User: The target is an HMA domain-containing protein from Gammaproteobacteria: MIEFNVENMTCGHCAGVVNKAIVQLQSDARVEVDLVAMKIKVFSGLTSDEIIEALEEAGYPASEVKATCFSPQNSFHN
The starting binder is a nanobody: DVQLVESGGGLVQPGGSLRLSCAASGFTFSDYVMGWFRQAPGKEREFIGAINGNGHLRFYAVSEKGRFTISRDNSKNTLYLQMNSLRPEDTAVYYCAAWDDDDYYPGPDAYWGQGTLVTVSS

The predicted pose of the binder on its target:
Amino acid sequence: MIEFNVENMTCGHCAGVVNKAIVQLQSDARVEVDLVAMKIKVFSGLTSDEIIEALEEAGYPASEVKATCFSPQNSFHN
Amino acid sequence: DVQLVESGGGLVQPGGSLRLSCAASGFTFSDYVMGWFRQAPGKEREFIGAINGNGHLRFYAVSEKGRFTISRDNSKNTLYLQMNSLRPEDTAVYYCAAWDDDDYYPGPDAYWGQGTLVTVSS
Repeated sequence: MIEFNVENMTCGHCAGVVNKAIVQLQSDARVEVDLVAMKIKVFSGLTSDEIIEALEEAGYPASEVKATCFSPQNSFHN
Repeated sequence: DVQLVESGGGLVQPGGSLRLSCAASGFTFSDYVMGWFRQAPGKEREFIGAINGNGHLRFYAVSEKGRFTISRDNSKNTLYLQMNSLRPEDTAVYYCAAWDDDDYYPGPDAYWGQGTLVTVSS
């Protein structure tokens, strides 16, 4: 599972377009969308770069969410 | 005839869990987006989230991170809502809905269940 921030993902229509872009690369990929945070989780065998490229081609600039705030010591960092 | 029948509601203590089910009939289940809504007394109906026909896309419209999980079993024509760490503010009537559009909101032709009551109280 890789998590991404996705620009311009402001409505449920966007979730469908994002899913289609990823499924065209891997038809059994699974996608979870958080419309409040504008984030997605992608469950697939694709690399981060492959997913970002597909999303950008679909009109949704994206960046990978790195593990910078996963521990309690880092909770104040966001 | 199309029917959506929710079940699994009831009285639960704060911190508890419930799994709601929505049994569907009268349409091709795997062709429909399914979603969960809730309505607390005196409040407007709130969209929780939805899952597409094959279950590979899930989307959530509330900030209930990690507490609620939507799933479906197309072999049983059933939609589920797993609710964990329940709080008194989760007290509401919970409804399932089905629509044949990829939008995350149902249109005027959506199908609705009659609802199941969840009460979170000591």
Where do they meet?

Reply: All structures and binding changes here are computed predictions, not measurements. Numbering is sequential along each chain, with no antibody scheme.

The binder's CDR2 region pairs with a target strand through backbone hydrogen bonds: His56 to target Val31, Arg58 to target Val31 and Val33, and framework Tyr60 to target Val33 and Leu35. Arg58 also forms a salt bridge with target Glu32. Binder Leu57 and Phe59 pack alongside, while CDR3's Tyr104 meets a target helix at Gly12.

User: For the first step, rate L57Q+R58W as a change to binding.

Reply: Very harmful, the prediction says. Binder Leu57 packs against target Asn19 and Val31, and Arg58 pairs with target Glu32. The edits make one polar and strip the other's charge, and the variant cannot be placed reliably. Either loss could be responsible.

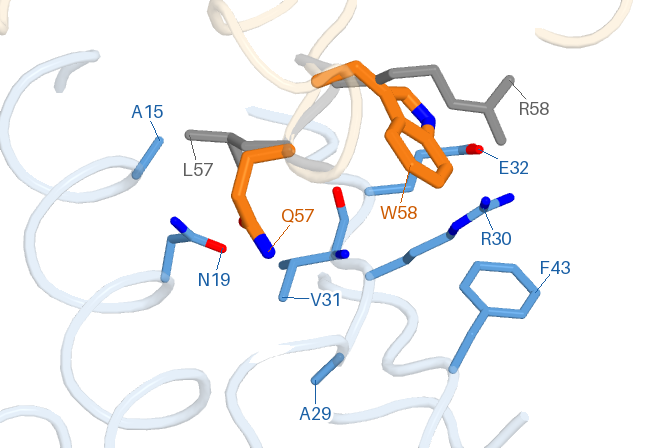
L57Q+R58W is overlaid on the earlier pose, with old side chains gray, new ones orange and target residues, including Asn19, Val31 and Glu32, blue. The close-ups each come from a single predicted structure, whose polar contacts are dashed; only those that persist from model to model count as bonds in the text.

User: Briefly: H56F+Y104G and binding?

Reply: It is predicted to impair it severely. Binder His56 rests against target Asp28 and Arg30, and Tyr104 against target Gly12. Phenylalanine lacks histidine's polar nitrogens, and glycine has no side chain. No dependable complex emerges to show which matters more.

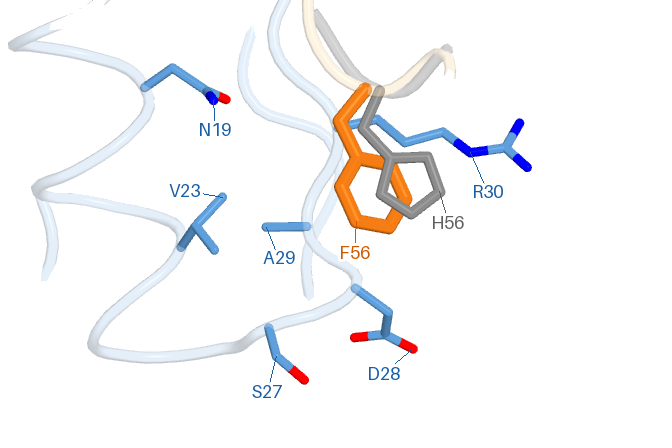
H56F is laid onto the earlier pose near target Ser27, Asp28 and Arg30.

User: Is the L57H+D102L variant a weaker or stronger partner?

Reply: Far weaker, as modelled. Histidine puts a polar ring where binder Leu57 meets target Asn19 and Val31, and the binding mode becomes uncertain. Binder Asp102 has no steady target contact, so position 57 is the likelier cause, though an effect on CDR3 remains possible.

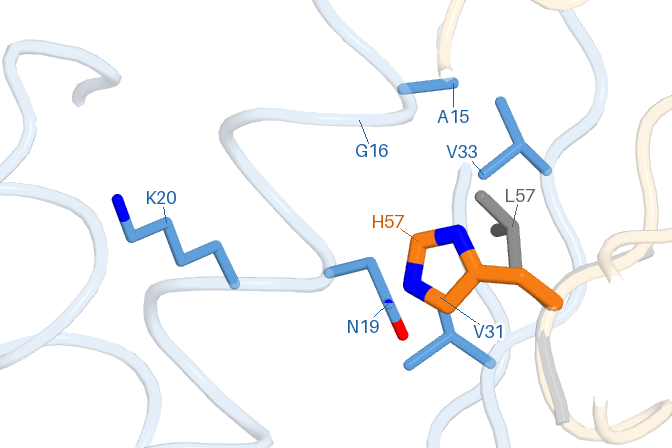
L57H is superimposed on the earlier pose beside target Asn19, Val31 and Val33.

User: In which direction does H56W+D103T push binding?

Reply: Sharply downward, in the prediction. Binder His56 lies against target Asp28 and Arg30, whereas Asp103 only grazes target His13. Tryptophan may fit poorly at 56, but without a trustworthy pose that is a guess.

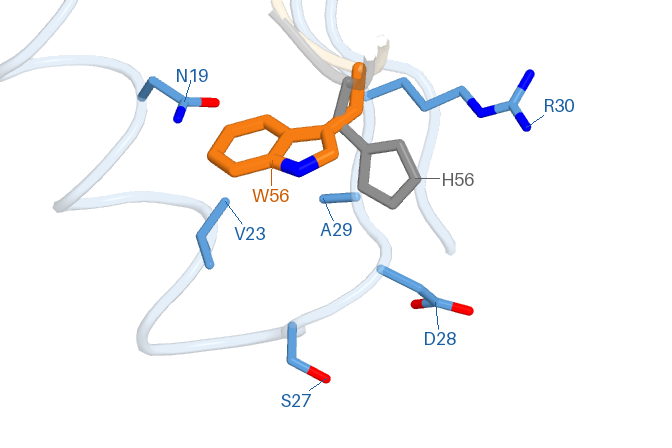
H56W is overlaid on the earlier pose near target Asp28, Ala29 and Arg30.

User: Assume R58Y+Y104S is introduced. Is binding predicted to drop?

Reply: Yes, it is predicted to drop steeply. Tyrosine cannot reproduce binder Arg58's salt bridge to target Glu32, and serine offers target Gly12 much less surface than Tyr104 does. The variant has no clear placement, and both edits may contribute.

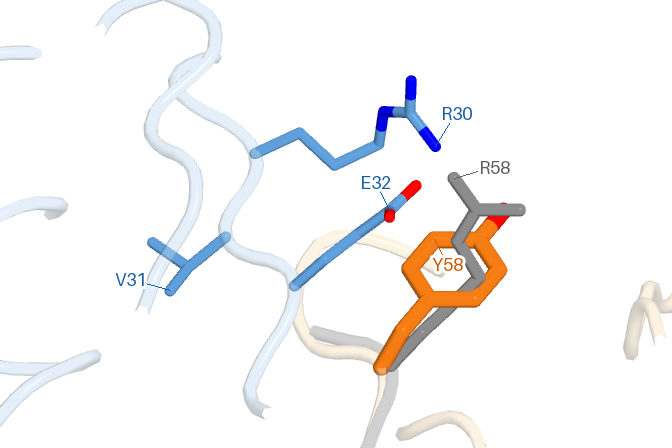
R58Y is shown with target Arg30, Val31 and Glu32.

User: How would you rate L57V?

Reply: Very harmful to predicted binding. This edit alone leaves the binder without a reliable pose. Valine is still hydrophobic, but it is shorter and branches closer to the backbone. Packing against target Asn19 and Val31 therefore seems to depend on leucine's reach and shape.

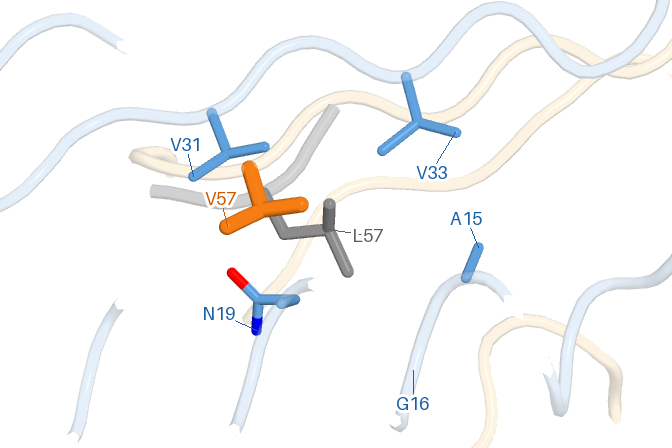
L57V appears among target Ala15, Asn19, Val31 and Val33.

User: In brief, what does H56Y+L57S do to binding?

Reply: It greatly impairs it, by the prediction. Tyrosine enlarges the ring beside target Asp28 and Arg30, while small, polar serine replaces the leucine against target Asn19 and Val31. The new contacts are uncertain, though L57V suggests that losing leucine could suffice. The start remains the running best.

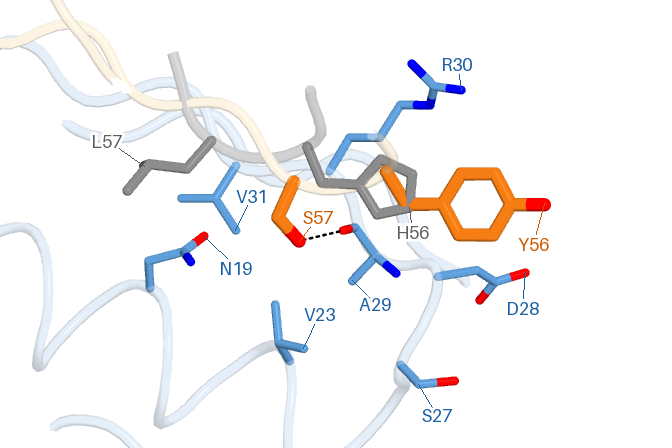
H56Y+L57S is shown near target Asn19, Asp28, Arg30 and Val31.

User: Does F59W+D103N make a weaker or stronger partner?

Reply: Stronger, as predicted, and both edits enter the running best. Binder Trp59 keeps phenylalanine's contact with target Val33, and its larger ring also reaches target Ala15. Binder Asn103 gives up a negative charge and aspartate's faint contact with target His13. In this design, binder Tyr104 also lies against target His13 and Gly16. The gain could come from the larger ring, a better seated CDR3 or both.

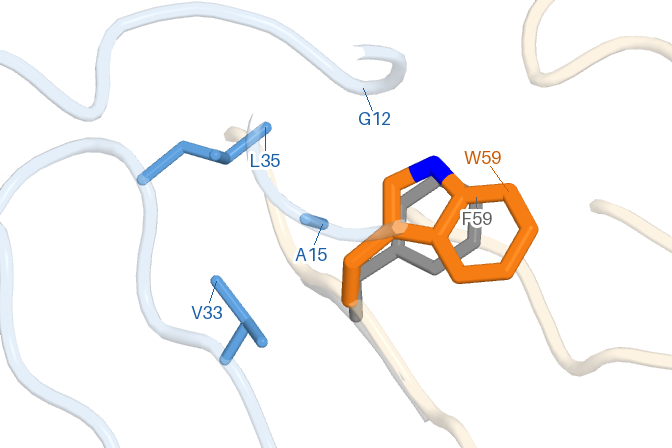
F59W is shown with target Gly12, Ala15, Val33 and Leu35.

User: On this background, which way does H56F+Y104G push binding?

Reply: Far downward in the prediction, as before. This time the contacts can be read. Binder Phe56 keeps the backbone bond to target Val31 and the packing against Arg30, and adds Asp28. Binder Gly104 merely brushes target Gly12 and His13, where tyrosine covers both and Gly16. That points to the missing tyrosine ring, without isolating it.

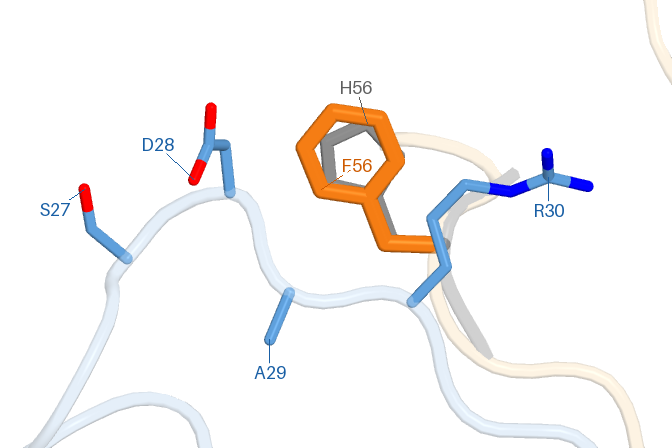
H56F appears beside target Ser27, Asp28, Ala29 and Arg30.

User: Suppose W59K+Y104L goes in. Is binding predicted to drop?

Reply: Yes, a large drop is predicted. Binder Trp59 covers target Ala15 and Val33, a nonpolar patch that should suit charged lysine poorly. Leucine at 104 lacks the flat ring that lies along the target helix. Neither idea can be checked, because the variant's position is unresolved.

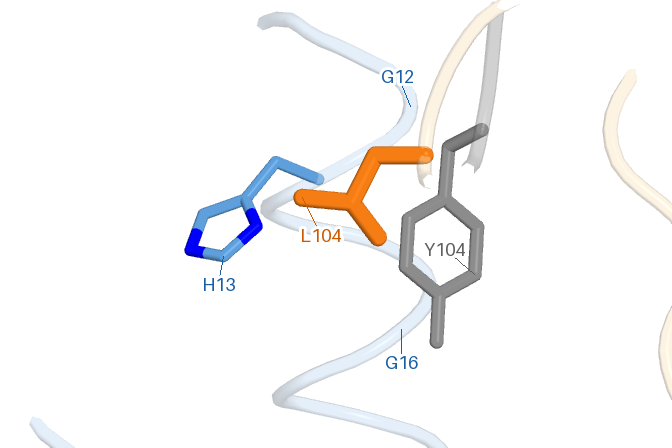
Y104L is laid onto the earlier pose beside target Gly12, His13 and Gly16.

User: Rate Y105E for its effect on binding.

Reply: Beneficial, according to the prediction, so it joins the running best. Binder Tyr105 has no persistent target contact, and Glu105 only skims target Cys11. So light a touch does not explain the gain.

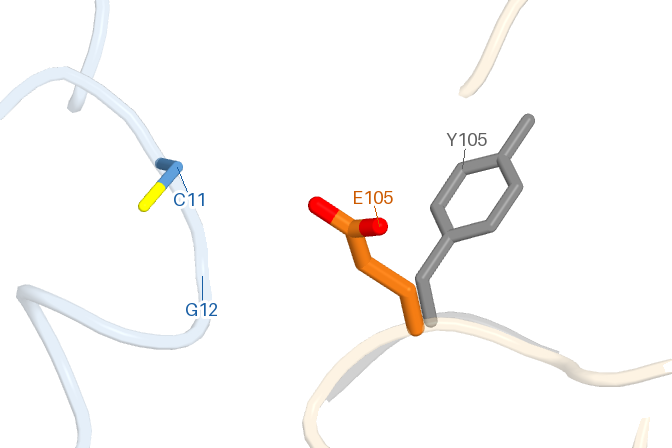
Y105E is shown near target Cys11 and Gly12.

User: Briefly: W59N+E105S and binding?

Reply: It is expected to impair it badly. Binder Trp59 now sits against target Gly12, Ala15 and Val33, which small, polar asparagine would probably cover poorly. Serine also removes the glutamate just gained. No convincing pose is found, and the two effects cannot be separated.

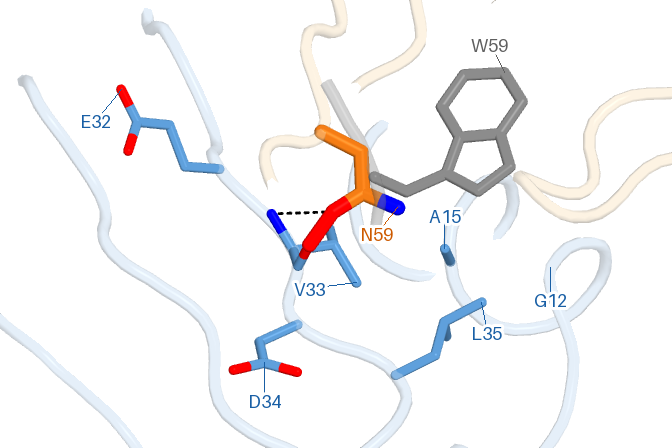
W59N appears with target Gly12, Ala15, Val33 and Leu35.

User: Is R58N+E105M a weaker or stronger partner for the target?

Reply: Weaker, as computed. Binder Asn58 keeps the backbone bonds to target Val31 and Val33 and still touches Glu32, but the salt bridge is gone. Binder Met105 loses the light contact with target Cys11, while His56 picks up target Asp28. The strand pairing thus survives without arginine, and the cost may come from either lost charge.

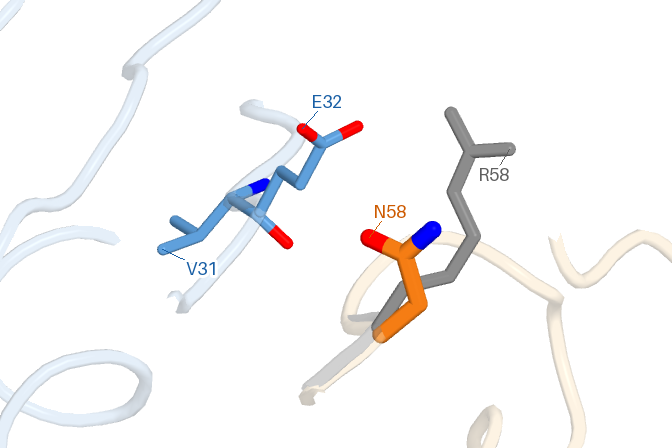
R58N is shown beside target Val31 and Glu32.

User: In which direction does R58Y+Y104F move binding?

Reply: Steeply downward, as modelled. The binder loses the charge that pairs with target Glu32, along with the hydroxyl of the ring against target Gly12, His13 and Gly16. No reliable complex results. Both variants containing R58Y fare very poorly, so this does not establish that the hydroxyl matters.

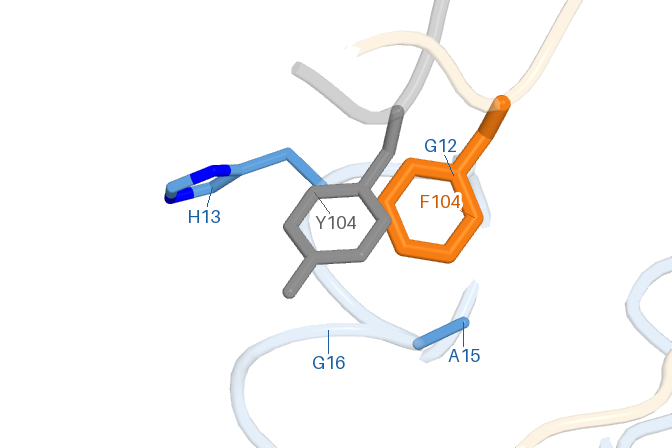
Y104F appears with target Gly12, His13, Ala15 and Gly16.

User: Assume H56Q+L57W is introduced. Is binding expected to fall?

Reply: Yes, it is expected to fall a long way. Glutamine replaces the binder's ring against target Arg30, and tryptophan brings much more bulk to leucine's place by target Asn19 and Val31. The new arrangement is uncertain, but the result fits a need for leucine's shape at 57.

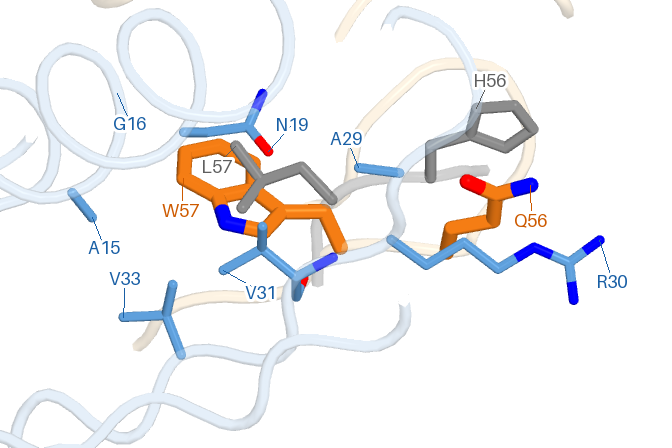
H56Q+L57W is overlaid on the earlier pose near target Asn19, Arg30 and Val31.

User: How do you rate V33M+W59F?

Reply: Beneficial to predicted binding, and both edits are carried forward. The binder's own residue 33, in CDR1, makes no steady target contact as valine or methionine. Binder Phe59 meets target Gly12, Ala15 and Val33 just as tryptophan does, so the smaller ring seems sufficient. The contacts do not account for the gain, and neither edit can take sole credit.

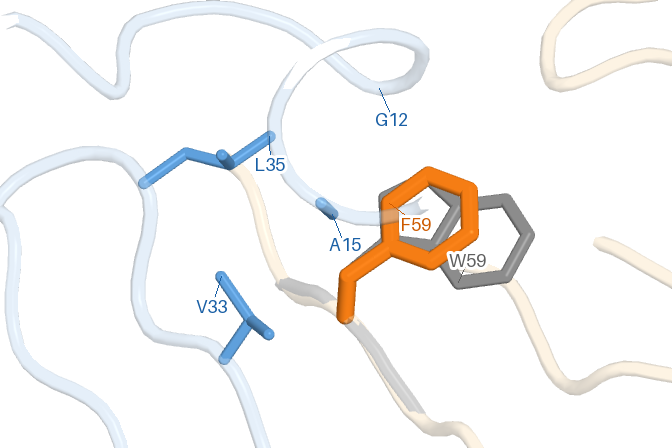
W59F is shown with target Gly12, Ala15, Val33 and Leu35.

User: Which design ranks highest overall?

Reply: The one carrying V33M+D103N+Y105E, with position 59 back at phenylalanine. Its predicted binding is far better than the start's.
Its sequence is: DVQLVESGGGLVQPGGSLRLSCAASGFTFSDYMMGWFRQAPGKEREFIGAINGNGHLRFYAVSEKGRFTISRDNSKNTLYLQMNSLRPEDTAVYYCAAWDDDNYEPGPDAYWGQGTLVTVSS

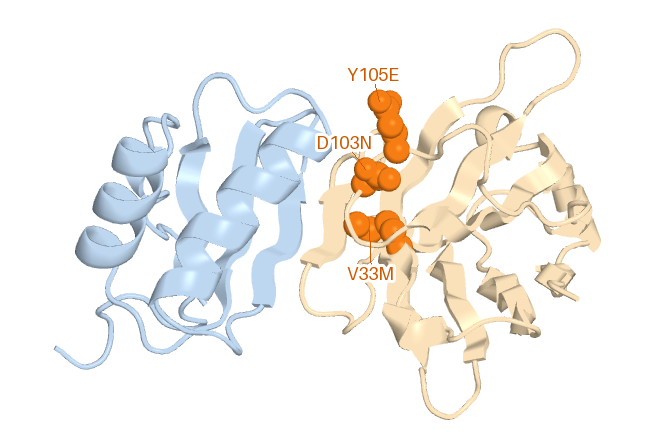
The whole final complex shows the target in pale blue and the binder in pale orange, with the side chains changed by V33M+D103N+Y105E as orange spheres.

User: What does this target want from a binder?

Reply: The predictions favor backbone pairing from binder positions 56, 58 and 60 to target Val31, Val33 and Leu35. Among side chains, the clearest preference is leucine at 57, against target Asn19 and Val31, where even valine fares much worse.

Paired edits suggest the rest: arginine at 58 for target Glu32, an aromatic ring at 59 over target Ala15 and Val33, and tyrosine at 104 along the helix, where target Gly12 and Gly16 leave room for a flat ring. Binder His56 stays but is never changed alone, and Tyr60 is untested.

The predictions argue against reshaping 57, removing the charge at 58, making 59 polar or shrinking 104. They favor keeping that core and varying its surroundings, with binder Glu105 helping by itself and Met33 and Asn103 supported only within pairs.